# Side-chain requirements of a minibinder against Halanaerobium HPr

A binder for this site on the phosphocarrier protein HPr from Halanaerobium faces a mixed chemical problem. The largely helical surface places exposed methionines and an isoleucine, which suit nonpolar packing, beside serines, an arginine and backbone groups, which need polar partners or water. Covering the first set without stranding the second was the task posed to an 88-residue helical minibinder.

Target sequence: MRVLEIKLENKSGLHARPASQFVSECQSFEAKIEVEKEGQTVNGKSIMSLMTLGASYGDSIKVKAEGKDEEIAVKKLKNLIKTFK

Starting binder sequence: MSLPEEARREGMKALRRHGLEGDPKLRLAVKYLVEAAESYRDAPDPEFDEDFAELAGLIDAEIPPGTREAHREAARAIRDAWHRWRRQ

Predicted starting complex, target first:
């Protein structure tokens, strides 16, 4: 299992287009992807679950990947999150 | 009436026409679609149309088949409300 801890520095956090981009990227990996904020954990491949998390500007999240491509997943998701505006 | 108030009213009206106003997953879908519409209040029409359709599609894939038409009608109603609001 690999864990990425990152602070959301974009205005929208994980809402709207950033959320759609994040979920679509997660769905491309074989690994199980979970996102945690303040003790609440949701499925990173589910748009309905992800938006329940309410991850906003300034929030810190943990992205947990477990599977064959877990290291690639965390690396690519980190890069994607860094591109959010 | 504000954009999120109008969009929510129209989305919930679509669910009511299907007898599904009380469905928890569909109510949540409407909530997220309304939030998306509000976040795009100042975006160009093509950007909203493309991004809203993508979000609605991701949600649609998680809606049980028996209730998908209600979701699709609600999404269309919210999209239409956004366009009407833009013209005011």
């Amino acid at each position: 299992m690999r864990v990425l801890e990152i602070k959301l520095e974009n205005k929208s956090g994980l809402h709207a287009r950033p959320a759609s981009q994040f979920v679509s990227e997660c769905q491309s990996f074989e690994a199980k992807i979970e996102v945690e904020k303040e003790g609440q954990t949701v499925n990173g491949k589910s748009i309905m679950s992800l938006m329940t998390l309410g991850a906003s500007y300034g929030d810190s999240i943990k992205v947990k990947a477990e599977g064959k491509d877990e290291e690639i997943a965390v690396k690519k998701l980190k890069n994607l999150i860094k591109t959010f505006k | 009436m504000s954009l999120p108030e109008e969009a929510r009213r129209e989305g919930m009206k679509a669910l009511r026409r299907h007898g599904l106003e009380g469905d928890p997953k569909l109510r949540l879908a409407v909530k997220y679609l309304v939030e998306a519409a509000e976040s795009y209040r100042d975006a160009p029409d093509p950007e909203f149309d493309e991004d809203f359709a993508e979000l609605a599609g991701l949600i649609d894939a998680e809606i049980p088949p028996g209730t998908r038409e209600a979701h699709r009608e609600a999404a269309r109603a919210i999209r239409d409300a956004w366009h009407r609001w833009r013209r005011q």

All structures and outcomes described here were computed, and none was confirmed by experiment.

In the starting model, helix 2 of the binder laid L28 against target M48 and Y32 against target M48 and M51, with Y32 also hydrogen bonding to target T52. From helix 3, D51 formed a salt bridge with target R17, while E54, L55, L58 and I59 collectively covered target S20, I47 and M48. Binder E62 met the target at S46, I47 and M48. Each variant was built on, and compared with, the best design so far, called the template.

## 1. E62L

The E62L replacement was predicted to weaken binding greatly. In the template, this helix 3 glutamate packed against target S46 and M48 and hydrogen bonded to S46 and the backbone of I47 and M48. With leucine, no reliable bound arrangement emerged. A carboxylate is well suited to accepting bonds from a serine hydroxyl and backbone amides, and a hydrocarbon side chain would presumably leave those groups unpaired.

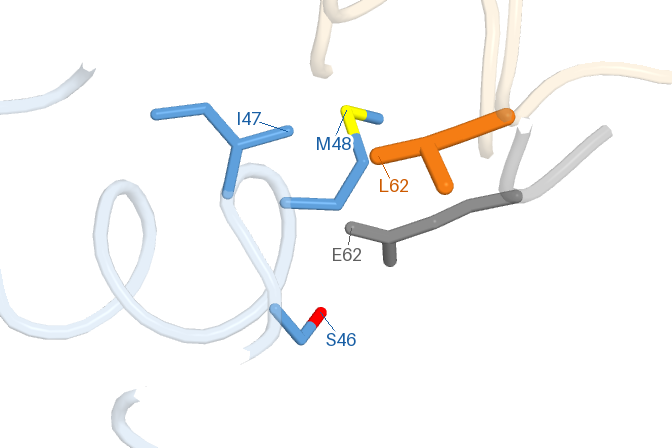
Binder replacement E62L is shown by target S46, I47 and M48, with the old side chain gray, the new one orange and target residues blue. In every panel, a dashed line is a polar contact in that particular model; the description keeps to bonds found in a majority of the models.

## 2. L58K

The L58K variant was predicted to bind more weakly. Like the leucine on helix 3, lysine lay against target S20 and I47, and it added a hydrogen bond to target S24. Binder Y32, however, lost its contacts with target M48 and the T52 backbone. The added bond apparently did not compensate for exchanging a compact nonpolar group for a flexible, charged one.

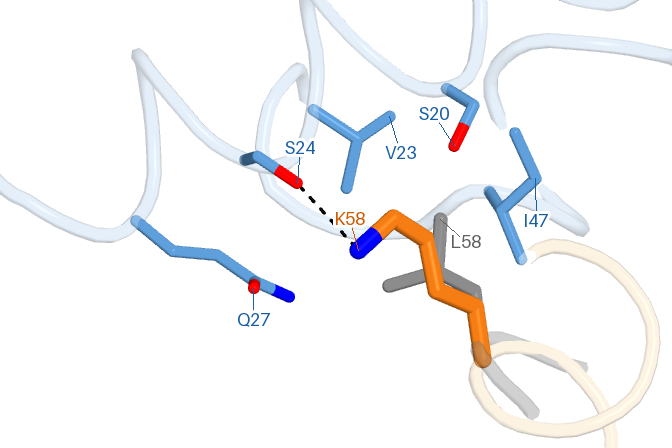
Binder replacement L58K is shown with target S20, S24 and I47.

## 3. E35D

Shortening a glutamate on helix 2, E35D, gave a variant that underperformed in silico. E35 had only grazed target M51, and aspartate made no persistent target contact. The bond from binder Y32 to the target T52 backbone also disappeared. These small changes did not clearly explain the result, although aspartate's lower helix propensity may have contributed.

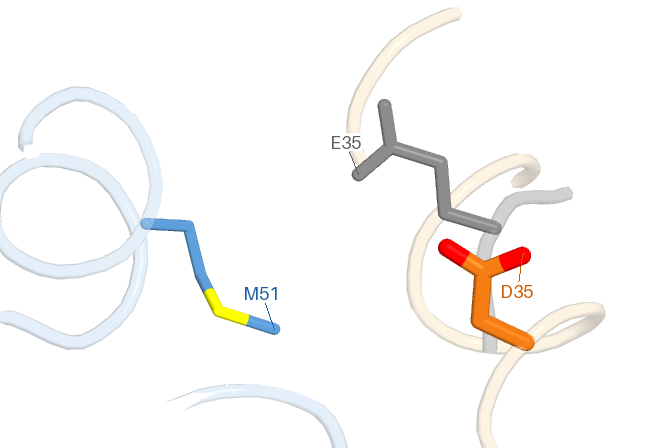
Binder replacement E35D is shown near target M51.

## 4. T67Q/H71F

The double replacement T67Q/H71F outperformed the template in silico. Both positions lay on helix 4, and neither made steady contact with the target before or after, so direct contacts offered no explanation. An effect on the binder's own fold was possible, but the two replacements could not be assessed separately. Both were carried forward as the new template.

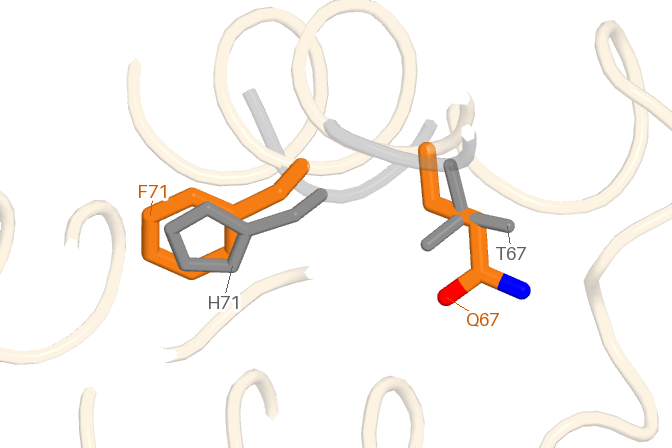
Binder replacements T67Q/H71F are shown, with no target residue near enough to be drawn.

## 5. Y32V/E62H

Y32V/E62H was predicted to bind far more weakly than the new template. Valine removed the helix 2 ring that had covered target M48 and M51, while histidine displaced the carboxylate paired with target S46 and the adjoining backbone. The complex could not be modelled with confidence. Either change could have been damaging, and their contributions remained unresolved.

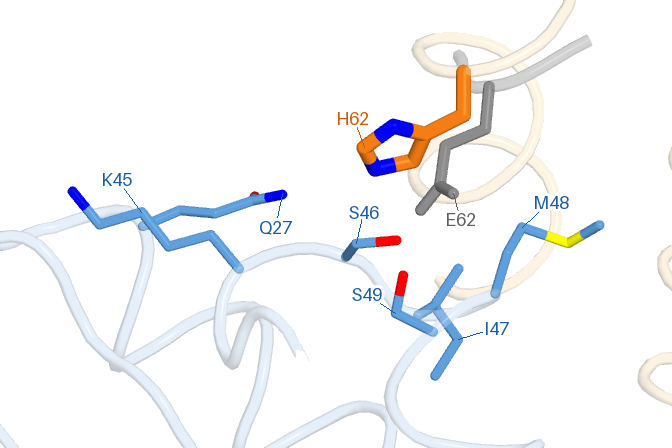
The E62H replacement of the Y32V/E62H binder is shown with target S46, I47 and M48.

## 6. E47I/L58F

A large loss of binding strength was predicted for E47I/L58F. Binder position 47, on helix 3, stayed clear of the target with either residue. F58 kept the leucine's contacts with target S20, V23 and I47 and also reached S24. Meanwhile binder L28, A29 and Y32 all lost target M48, with L28 now meeting target M51 and Y32 meeting target H15. This suggested a shifted helix 2, though the pair alone could not show which replacement was responsible.

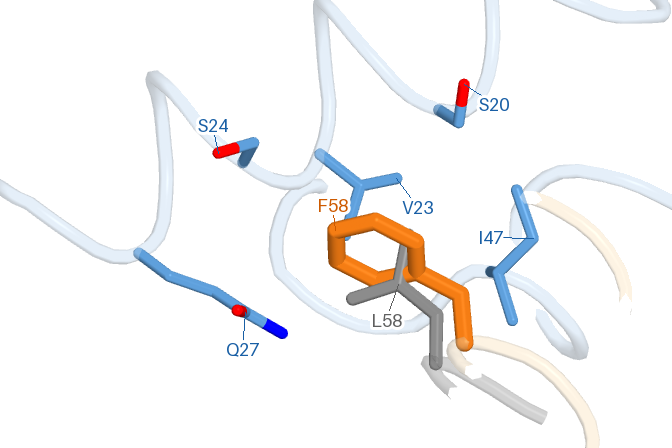
The L58F replacement of the E47I/L58F binder is shown among target S20, V23, S24 and I47.

## 7. A29Y

A29Y underperformed in silico by a wide margin. The template's alanine on helix 2 rested against target M48. Tyrosine also touched this methionine, but binder L28, Y32 and I59 ceased to do so, despite gains elsewhere for binder A36 on target A16 and I59 on target I47. The large ring probably occupied room that the methionine needed to settle between the binder helices.

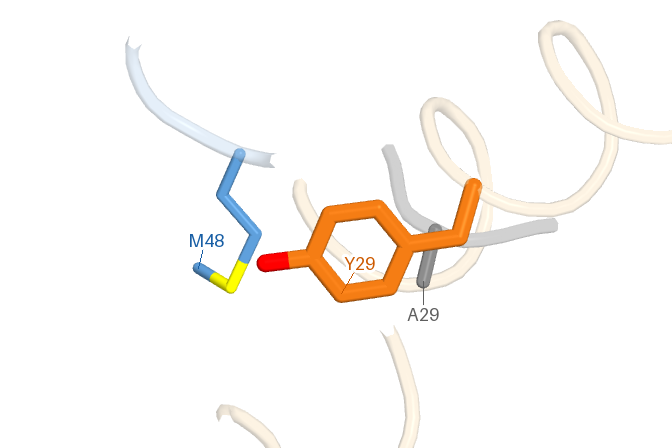
Binder replacement A29Y is shown beside target M48.

## 8. E54F/L58V

Together, E54F/L58V were predicted to weaken binding. On helix 3, E54 had contacted target S20 and hydrogen bonded to S24, whereas phenylalanine lay against target R17, S20 and Q21 without that bond. V58 retained the leucine's partners, target S20, V23 and I47, but binder Y32 and I59 lost target M48. A ring on a polar patch and a shorter side chain at 58 were both plausible causes.

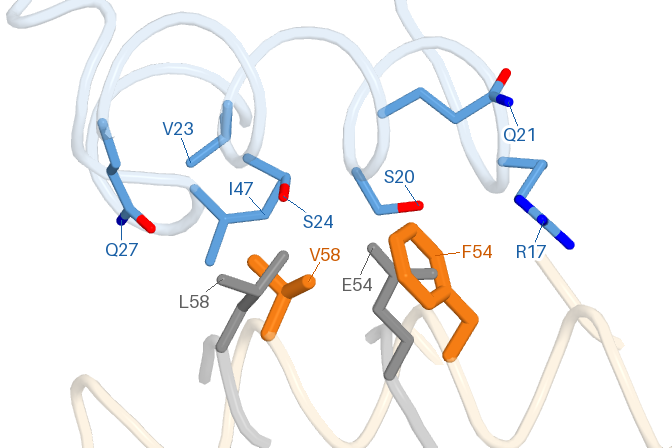
Binder replacements E54F/L58V are shown with target R17, S20, Q21, V23, S24 and I47.

## 9. E62W

With E62W, the binder was predicted to bind much more weakly. The glutamate's bonds to target S46 and the I47 and M48 backbone gave way to a model with no dependable placement of the binder. Tryptophan is bulky and its ring nitrogen donates hydrogen bonds, so it was probably a poor match for a site offering donors of its own.

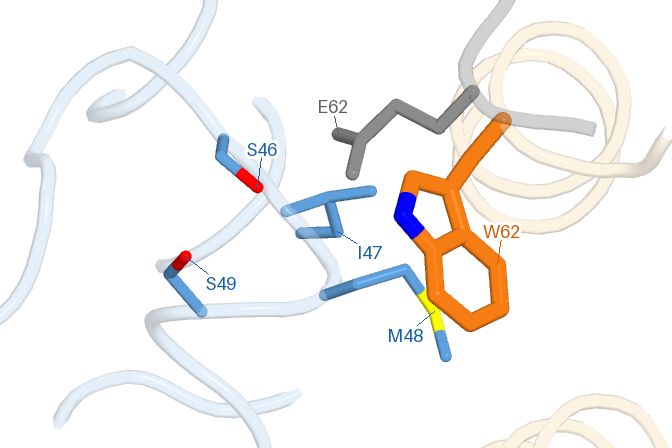
Binder replacement E62W is shown by target S46, I47, M48 and S49.

## 10. E54F/E62D

The E54F/E62D variant strongly underperformed in silico. F54 rested on target S20 and S24 but lacked the glutamate's hydrogen bond to S24. D62 kept the bonds to target S46 and the I47 and M48 backbone. Nevertheless, binder L28 and Y32 left target M48 and gained target M51 and H15, respectively. Preserving the polar contacts at 62 was evidently insufficient in this combination.

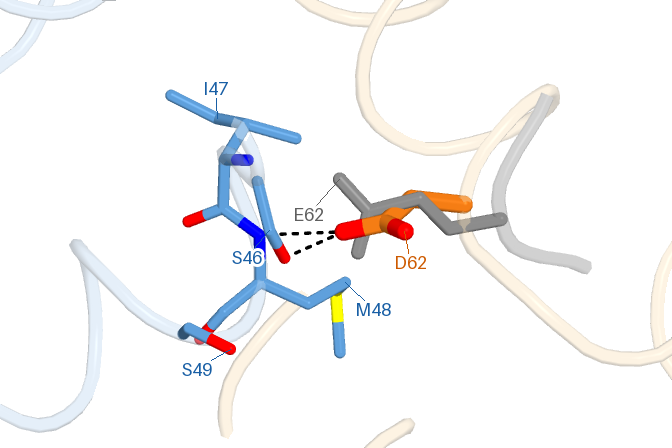
The E62D replacement of the E54F/E62D binder is shown with target S46, I47 and M48.

## 11. L58F

On its own, L58F was predicted to weaken binding. The ring again added target S24 to the leucine's contacts, and binder L28 and Y32 again lost target M48. Phenylalanine thus sufficed for much of the rearrangement in variant 6, whose larger deficit suggested an additional cost from E47I. Since lysine had also underperformed, position 58 appeared to prefer leucine's size and nonpolar shape over a longer reach.

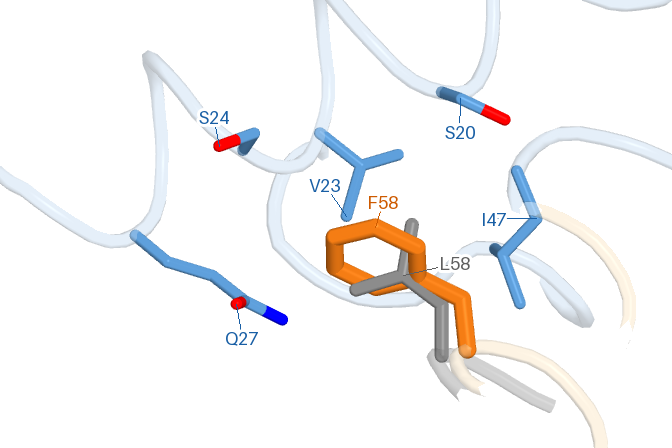
Binder replacement L58F is shown among target S20, V23, S24 and I47.

## 12. E62D

E62D alone was predicted to bind far more weakly. Aspartate retained the glutamate's packing and hydrogen bonds around target S46, I47 and M48, yet the surrounding contacts changed just as in variant 10, including the loss of target M48 by binder L28 and Y32. E54F was therefore unnecessary for that rearrangement. With one methylene fewer, the carboxylate could probably reach its partners only by shifting the binder, implying that length mattered alongside charge.

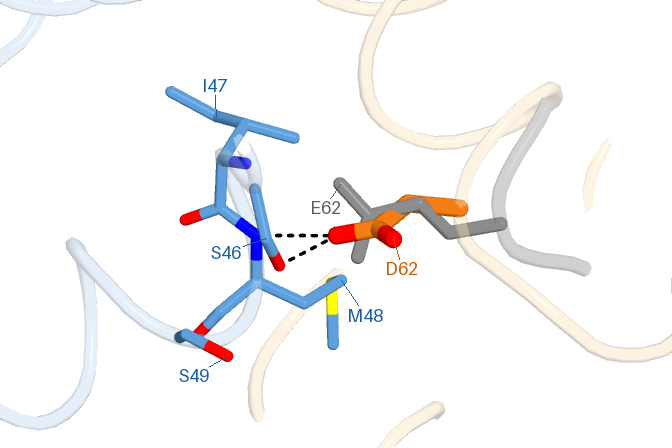
Binder replacement E62D is shown by target S46, I47, M48 and S49.

## 13. L28R/E62G

L28R/E62G was predicted to weaken binding severely. Arginine on helix 2 contacted target M51 and T52 instead of M48, and glycine made only glancing contact with M48, having none of the glutamate's hydrogen bonds. Binder A29 and Y32 also left that methionine, and Y32 met target L14, H15 and A19. The interface appeared to have slid, although neither replacement could be singled out.

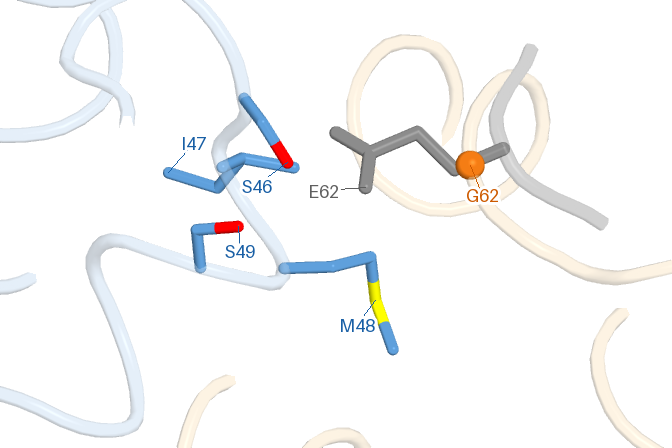
The E62G replacement of the L28R/E62G binder is shown with target S46, I47 and M48.

## 14. L55R

Much weaker binding was predicted for L55R. The helix 3 leucine had packed against target I47, whereas arginine lay against target A16 and R17, bringing positive charges together. Binder Y40 gained a hydrogen bond to R17, but Y32 exchanged target M48 for I47. Charge repulsion and the lost leucine packing probably both contributed.

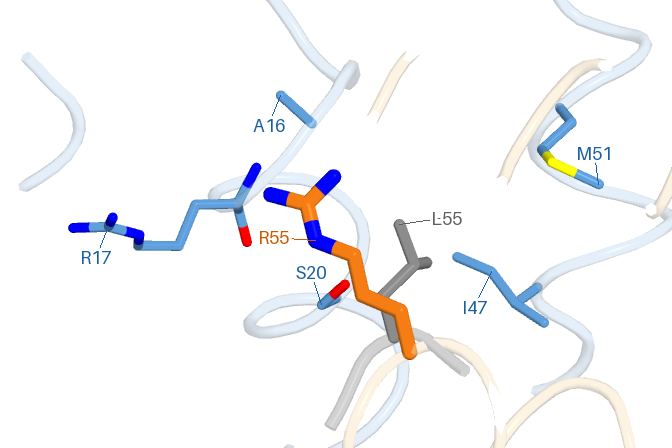
Binder replacement L55R is shown with target A16, R17 and I47.

## 15. A29I/E62Y

The A29I/E62Y pair underperformed markedly in silico. No trustworthy complex was obtained, so the new contacts could not be described. Isoleucine added bulk where alanine had met target M48, and tyrosine removed the carboxylate facing target S46. Both resembled earlier unfavorable changes, but their separate effects were unknown.

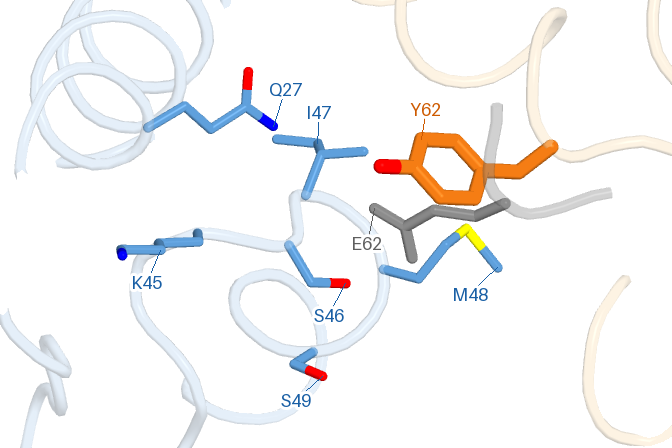
The E62Y replacement of the A29I/E62Y binder is shown by target S46, I47 and M48.

## 16. Y32F

The Y32F variant was predicted to bind more tightly. Phenylalanine kept the ring's packing against target M48 and M51 while giving up the hydrogen bond to the target T52 backbone, and binder I59 gained contact with target I47. The hydroxyl may have cost more to desolvate than its bond returned. The result also suggested that losing this bond had not, by itself, caused the earlier deficits. Y32F was retained.

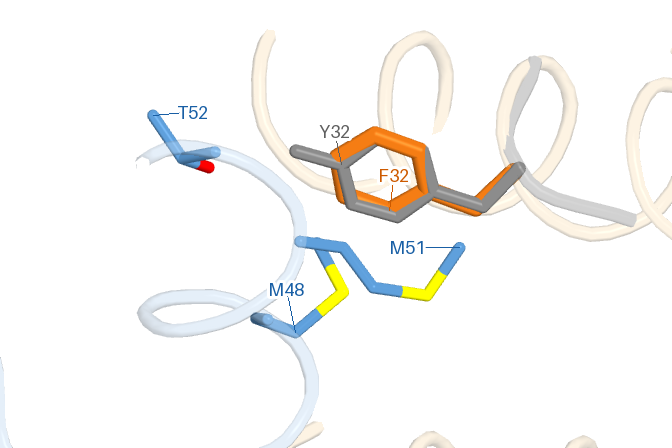
Binder replacement Y32F is shown with target M48, M51 and T52.

## The final design

The best design overall was variant 16, carrying Y32F/T67Q/H71F. It outperformed the starting binder in silico, and its interface was modelled with confidence.

Final binder sequence: MSLPEEARREGMKALRRHGLEGDPKLRLAVKFLVEAAESYRDAPDPEFDEDFAELAGLIDAEIPPGQREAFREAARAIRDAWHRWRRQ

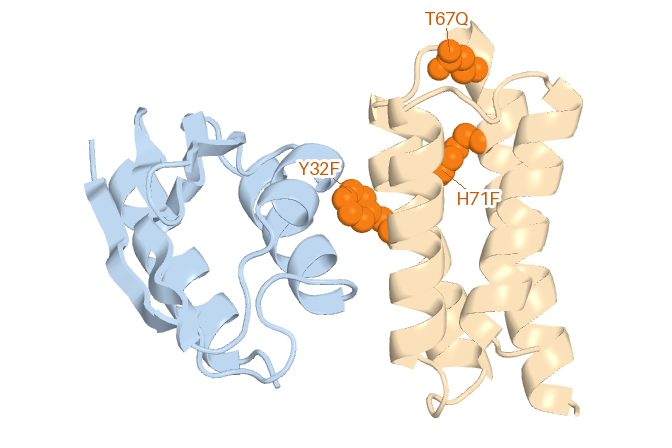
The final complex is shown with the target pale blue, the binder pale orange and the side chains that differ from the start as orange spheres.

## What the target asked of a binder

The predictions favored a close nonpolar fit around target M48 and I47. Binder L28, A29, F32 and I59 surrounded the methionine, with a small residue preferred at 29 and a ring without a hydroxyl at 32. Leucines at 55 and 58 joined I59 in covering the isoleucine. Beside this patch, the predictions favored glutamate at binder position 62, whose carboxylate reached target S46 and the neighboring backbone; even aspartate was a poor substitute. Binder D51 paired with target R17, although it was never varied. Away from the interface, Q67 and F71 were favored as a pair, and glutamate was preferred to aspartate at the peripheral position 35.

The changes to avoid, on these predictions, were replacing binder E62, crowding positions 29 or 58, and placing positive charge at 55 or 58. New contacts elsewhere did not make up for disturbed packing around target M48.